The starting design is a 118-residue nanobody modelled against a septum formation family protein from Humibacillus xanthopallidus. Numbering is sequential along each chain shown, rather than following an antibody scheme.

Target: MLYITVVDCSATHDAEVTLRALLTGTRKWPGDDAVDAAAEARCNAAFASYVGVPFEQSRLETDFYTTDRTGWSAGDRRLICLVYDPDNTSLTRSLRGSHL

Starting nanobody: QVQLVESGGGLVQPGGSLRLSCAASGFTSAYLIRNWYRQVPGQGLEWVTSISHSGTAKYADSVKGRFTVSRDNPKSTVSLQMNSLKPEDTGVYYCMAGRRFTDRPPHWGQGTQVTVSS

All three binding loops meet an acidic face of the target. In CDR1, Ser29 hydrogen-bonds to target Glu40, Tyr31 rests on target Phe55, and Arg34 pairs with target Glu61. In CDR2, His53 lies against those last two target residues. In CDR3, Arg99, Arg100 and Phe101 gather around target Asp63 on a strand, while Arg104 forms salt bridges to target Asp32 and Asp36 on a helix.

All structures and binding changes here are computed predictions, unconfirmed by measurement. Each round edits the parent, the best design so far.

## Round 1

Problem: What do G26N and R104Q do to the starting design?

Solution: Predicted affinity decreases sharply, so the parent stays. Binder Gly26 has no stable contact to lose, whereas neutral glutamine cannot keep Arg104's salt bridges. The missing charge is a plausible cause, but the variant has no reliable pose to inspect.

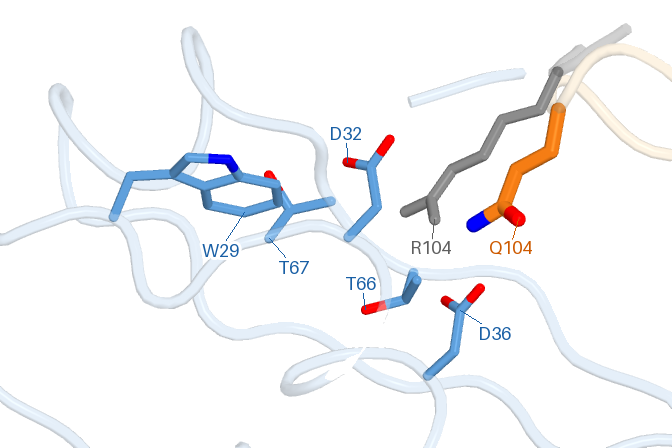
R104Q near target Asp32 and Asp36, with the old side chain gray, the new one orange and target residues blue. Here and below, any dashes link polar atoms that lie close in one sampled model; the discussion ignores those that don't recur across predictions.

## Round 2

Problem: How do Y31F, S52T and P105N fare?

Solution: The variant ranks better and becomes the parent. Without the hydroxyl, Phe31 nestles among target Glu40, Cys43, Asn44, Phe55, Thr62 and Phe64. Thr52 hydrogen-bonds to target Glu61, which serine only grazes, and Asn105 adds hydrogen bonds to target Asp33 and Asp36. Together these seem to outweigh losses that include binder Arg34's salt bridge.

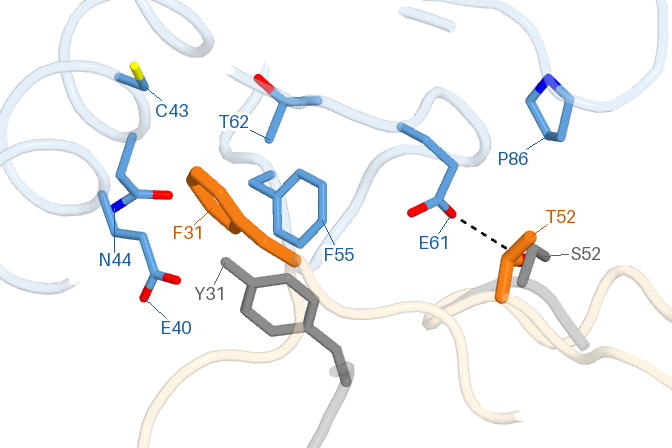
Y31F and S52T beside target Glu40, Phe55, Glu61 and Pro86.

## Round 3

Problem: What follows from A30V and R99Y?

Solution: There is a predicted loss, and both edits are dropped. Binder position 30 remains marginal. Tyr99 still lies against target Asp63 and Phe64 but lacks arginine's salt bridges to target Asp36 and Asp63, suggesting that charge matters here as well as bulk.

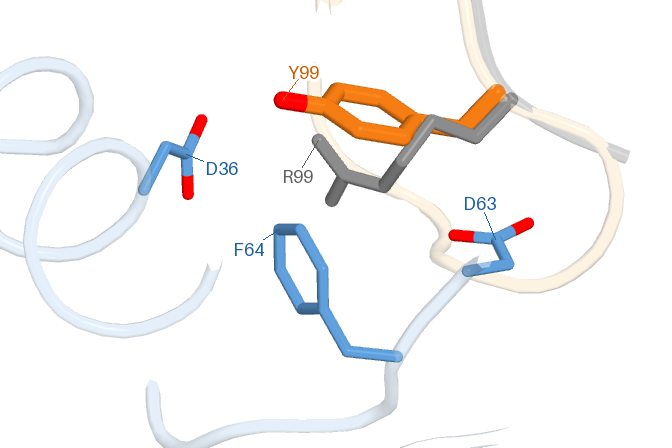
R99Y beside target Asp36, Asp63 and Phe64.

## Round 4

Problem: What happens with R100T, F101Y and R104S?

Solution: The modelled interaction gets much weaker, and the parent stands. In an altered pose, Tyr101 hydrogen-bonds to target Asp14, but Thr100 loses the backbone bond to target Asp63. Ser104 gives up the salt bridges to target Asp32 and Asp36. Removing two arginines probably suits this acidic surface poorly.

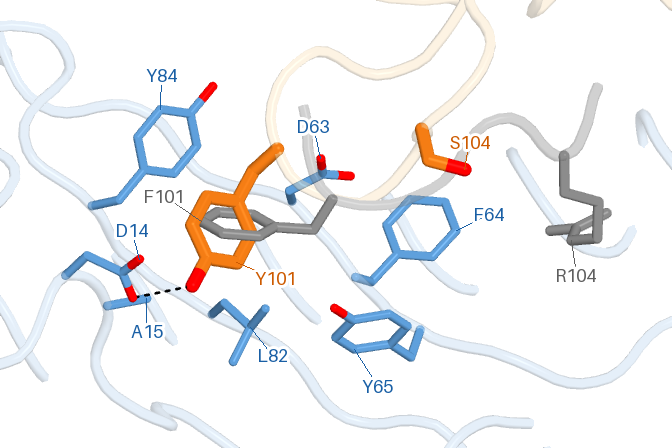
F101Y and R104S, with target Asp14, Asp63 and Tyr84.

## Round 5

Problem: How does the parent respond to R100H and F101S?

Solution: The pair is predicted to impair binding severely and is discarded. No dependable pose emerges. The parent's Phe101 covers a patch including target Ala15, Tyr65, Leu82 and Tyr84, which small, polar serine is unlikely to fill.

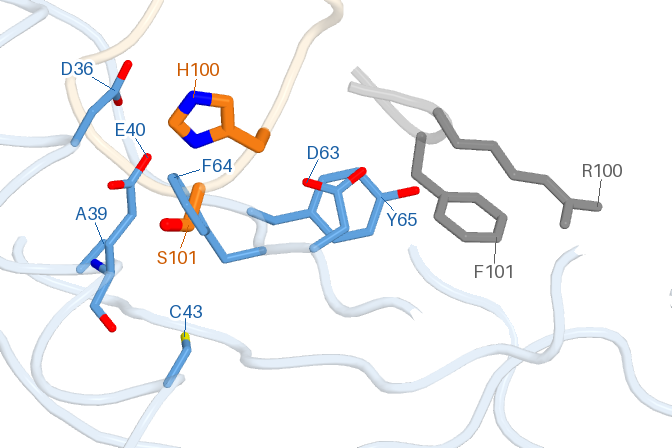
F101S and R100H, with target Asp63, Phe64 and Tyr65.

## Round 6

Problem: Where do F31Y, R100K and R104L rank?

Solution: They rank far worse and are set aside. The pose is uncertain, so chemistry offers only clues. Lys100 keeps its charge, but Leu104 cannot pair with target Asp32 and Asp36, and Tyr31 returns a hydroxyl to a closely packed site.

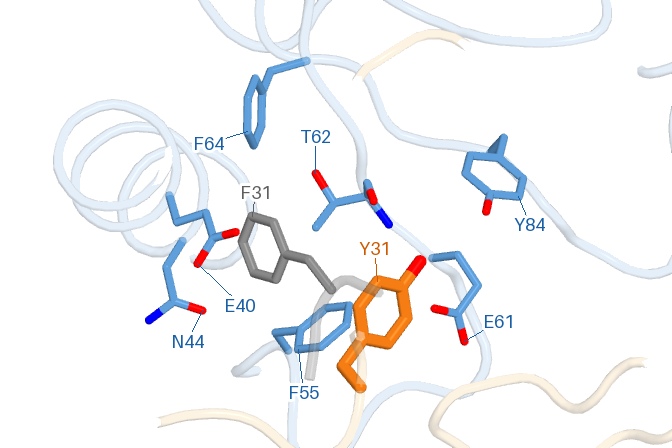
F31Y among target Glu40, Asn44, Phe55 and Phe64.

## Round 7

Problem: What is the effect of I33Y and H53S?

Solution: A large predicted loss leaves the parent in place. The variant cannot be placed reliably. In the parent, Ile33 only brushes target Tyr84, while His53 hydrogen-bonds to target Glu61 and the backbone of target Phe55 and Ser58. Serine may be too short to span those partners.

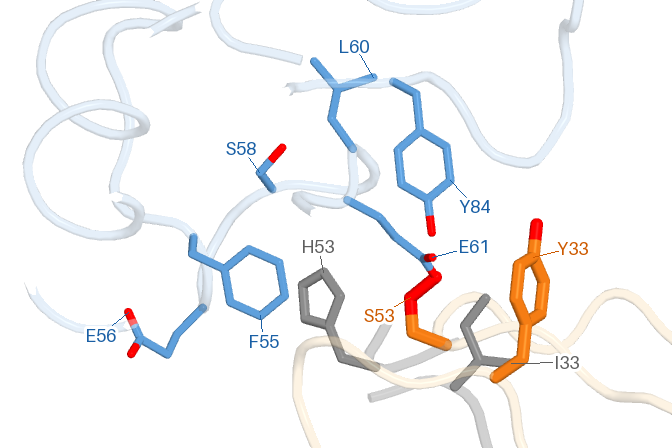
H53S and I33Y, with target Phe55, Ser58, Glu61 and Tyr84.

## Round 8

Problem: What comes of T56L and N105A?

Solution: Predicted affinity decreases greatly, and neither is kept. Ala105 loses the hydrogen bonds to target Asp33 and Asp36. The pose shifts: Leu56 settles on target Asn44, Phe55 and Glu56, while binder Phe31 leaves target Glu40, Cys43 and Asn44. The new packing apparently fails to compensate.

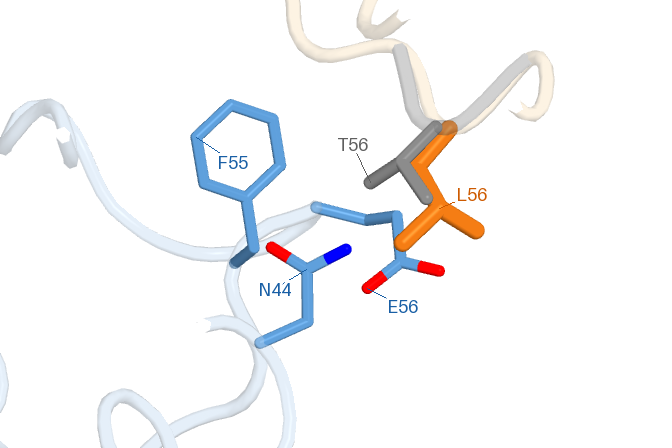
T56L beside target Asn44, Phe55 and Glu56.

## Round 9

Problem: How do H53M and H107Y compare with the parent?

Solution: They rank far worse, so the parent continues. No trustworthy pose results. Binder His107 is peripheral, making position 53 the likelier cause, since methionine cannot reproduce histidine's side-chain hydrogen bonds.

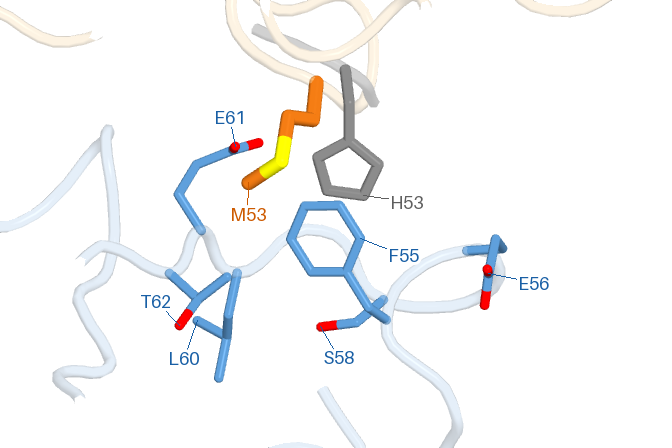
H53M near target Phe55, Ser58 and Glu61.

## Round 10

Problem: What do R100Y and R104V bring?

Solution: They bring a large predicted loss and are dropped. The pose is unresolved, but two positive charges disappear. Valine can replace neither Arg104's salt bridges nor its hydrogen bond to target Thr66, which may explain part of the loss.

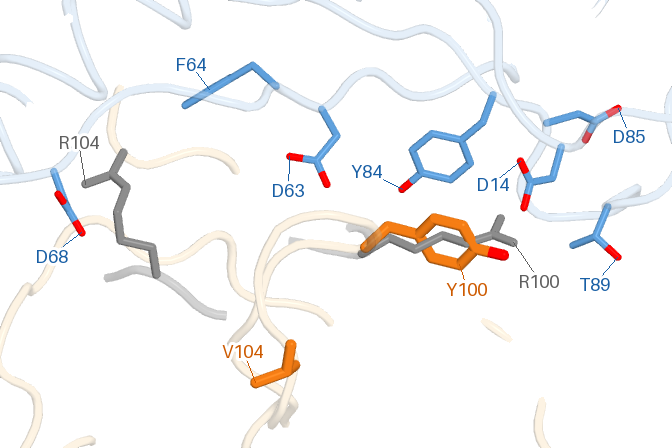
R100Y and R104V, with target Asp14, Asp63, Asp68 and Tyr84.

## Round 11

Problem: What changes with F31T and T102N?

Solution: Predicted affinity increases, and both carry forward. Thr31 trades some packing for a hydrogen bond to target Glu40. Asn102 turns a faint contact into hydrogen bonds with target Asp63 and the backbone of target Phe64, possibly securing CDR3 along the strand. Binder Arg100 also regains a salt bridge to target Asp14.

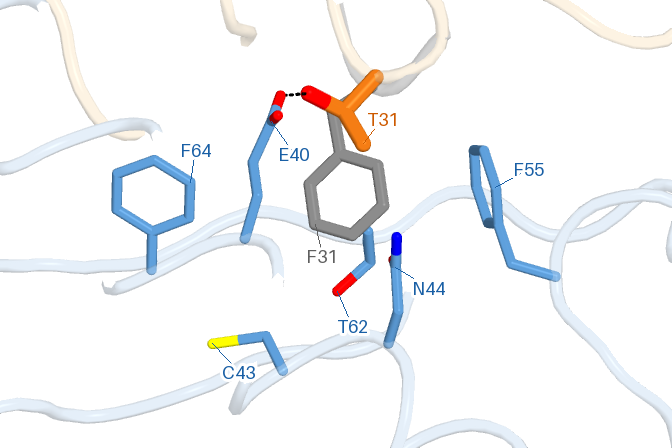
F31T among target Glu40, Phe55 and Thr62.

## Round 12

Problem: How do T31F and A57T fare?

Solution: Predicted affinity is about unchanged, and the parent is retained. Phe31 recovers broader packing but loses the hydrogen bond to target Glu40, apparently an even exchange. Binder position 57 makes no lasting contact either way.

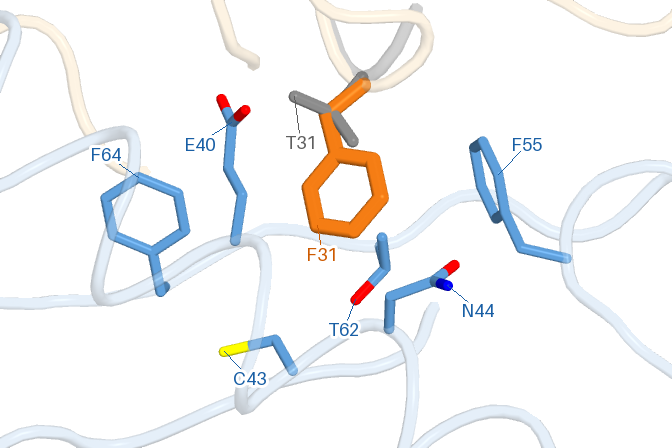
T31F among target Glu40, Asn44, Phe55 and Phe64.

## Round 13

Problem: What results from T28R, I33F and R100F?

Solution: The modelled interaction gets weaker, so none is kept. Arg28 reaches target Ala37, while Phe33 finds no regular partner. Phe100 preserves the backbone bond to target Asp63 and packing against target Tyr84, but forfeits the salt bridge to target Asp14, a possible source of the loss.

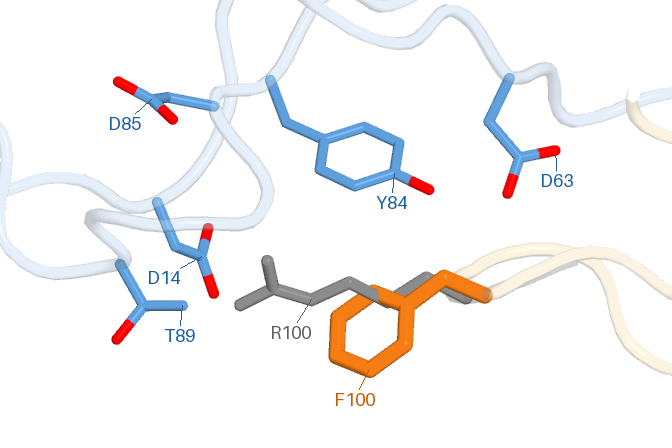
R100F beside target Asp14, Asp63 and Tyr84.

## Round 14

Problem: What is the effect of R34M and T56S?

Solution: The pair is predicted to improve binding and joins the parent. Ser56 hydrogen-bonds to target Asp87, which threonine only skims. Neither arginine nor methionine at binder position 34 holds a contact here, so contacts cannot explain any contribution from that edit.

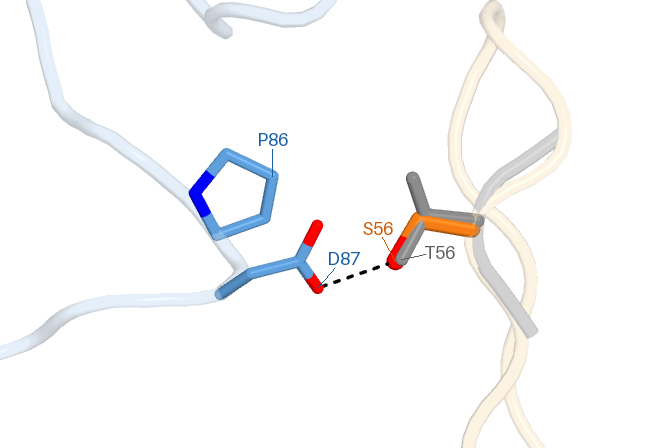
T56S beside target Pro86 and Asp87.

## Round 15

Problem: Where do T31F, L32R and D103P lead?

Solution: The modelled interaction gets stronger, giving a new parent. Arg32 adds a salt bridge to target Asp36 from a previously idle position. Phe31 exchanges its predecessor's hydrogen bond for ring packing on target Glu40, Asn44 and Phe55. Pro103 has no persistent contact, but may stiffen the loop and remove charge repulsion. No edit's share is isolated.

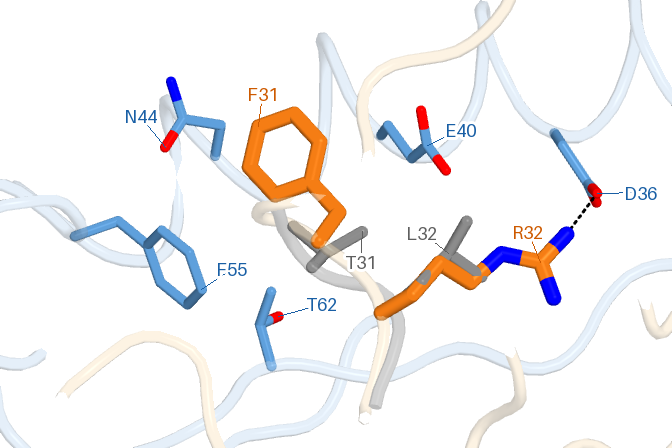
T31F and L32R, with target Asp36, Glu40, Asn44 and Phe55.

## Round 16

Problem: What happens with F101Q, R104T and N105K?

Solution: Predicted affinity decreases steeply, and the parent holds. Gln101 hydrogen-bonds to target Tyr65 but covers less of the surrounding patch. Thr104 and Lys105 both disengage from target Asp32 and its neighbours, so a positive charge at binder position 105 apparently cannot make up for what is removed.

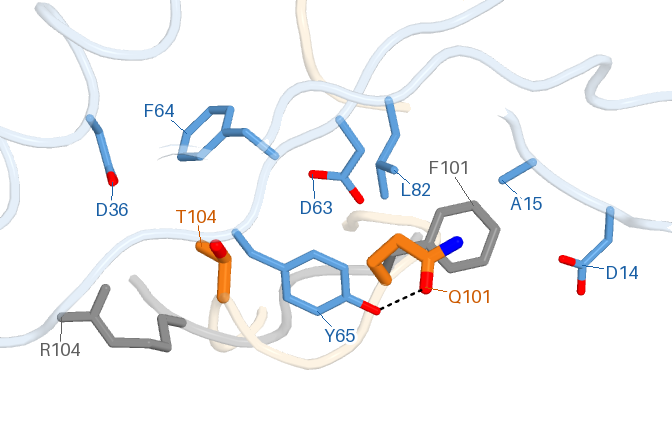
F101Q and R104T, with target Asp36, Asp63, Tyr65 and Leu82.

## Round 17

Problem: How do I33H, R100F and F101I rank?

Solution: Far worse than the parent, which stays. His33 gains a hydrogen bond to target Tyr84, and Ile101 still occupies much of the hydrophobic patch. Phe100, however, loses both the salt bridge to target Asp14 and the backbone bond to target Asp63. Those losses and isoleucine's different shape may both matter.

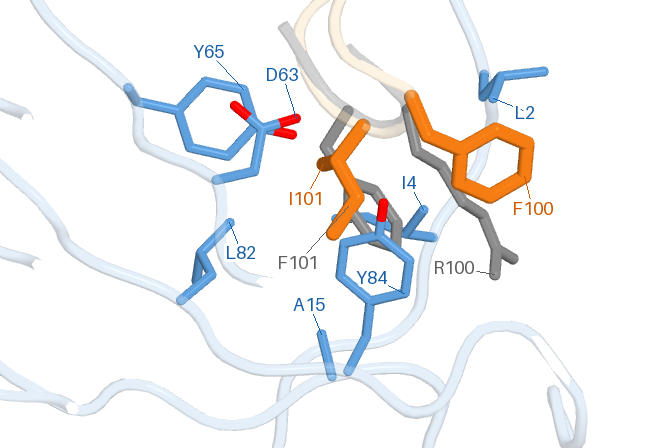
F101I and R100F, with target Asp63, Tyr65, Leu82 and Tyr84.

## Round 18

Problem: What follows from K58I, F101W and N105Y?

Solution: The predicted loss is large, and the edits are discarded. Trp101 retains most of phenylalanine's contacts. Ile58 loses the hydrogen bond to target Pro86's backbone, and Tyr105 loses those to target Asp33 and Asp36. Binder Ser56 and Asn102 each lose one too, suggesting that packing cannot replace this polar network.

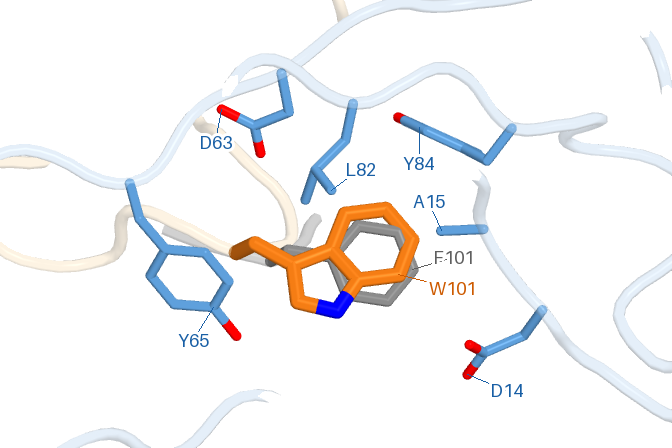
F101W among target Ala15, Tyr65, Leu82 and Tyr84.

## What this target wants

The best design comes from round 15 and ranks far better than the start, with a confidently predicted interface. It carries Y31F, L32R, R34M, S52T, T56S, T102N, D103P and P105N.

Final nanobody: QVQLVESGGGLVQPGGSLRLSCAASGFTSAFRIMNWYRQVPGQGLEWVTSITHSGSAKYADSVKGRFTVSRDNPKSTVSLQMNSLKPEDTGVYYCMAGRRFNPRNPHWGQGTQVTVSS

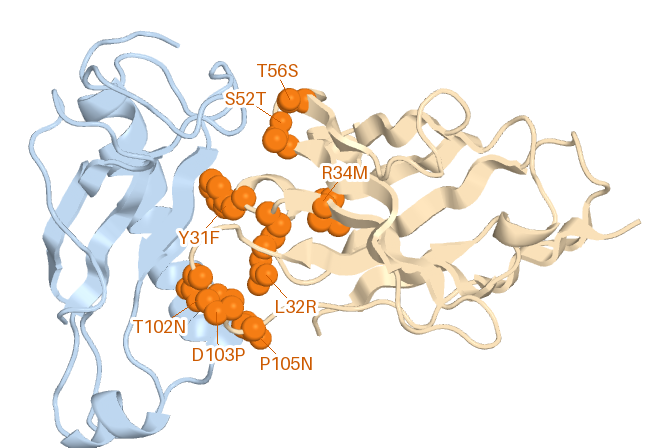
The final complex, with the target pale blue, the binder pale orange and side chains that differ from the start as orange spheres.

The predictions favor arginines placed against the target's carboxylates: binder Arg32 at target Asp36, Arg99 at target Asp36 and Glu40, Arg100 at target Asp14, and Arg104 at target Asp32. Among these, binder Phe101 covers the hydrophobic patch, while the backbone of positions 100 to 102 hydrogen-bonds to target Asp63.

Around that core, they favor polar side chains with the right reach: binder His53 at target Glu61 and the adjoining loop, Ser56 at target Asp87, Lys58 at target Pro86, Asn102 along the strand, and Asn105 at the acidic helix. Binder position 31 accepts either phenylalanine or threonine.

They disfavor designs that strip arginines from CDR3 or replace binder His53, Phe101 or Asn105. Because every round combines edits, these recurring patterns are firmer guides than the verdict on any single side chain.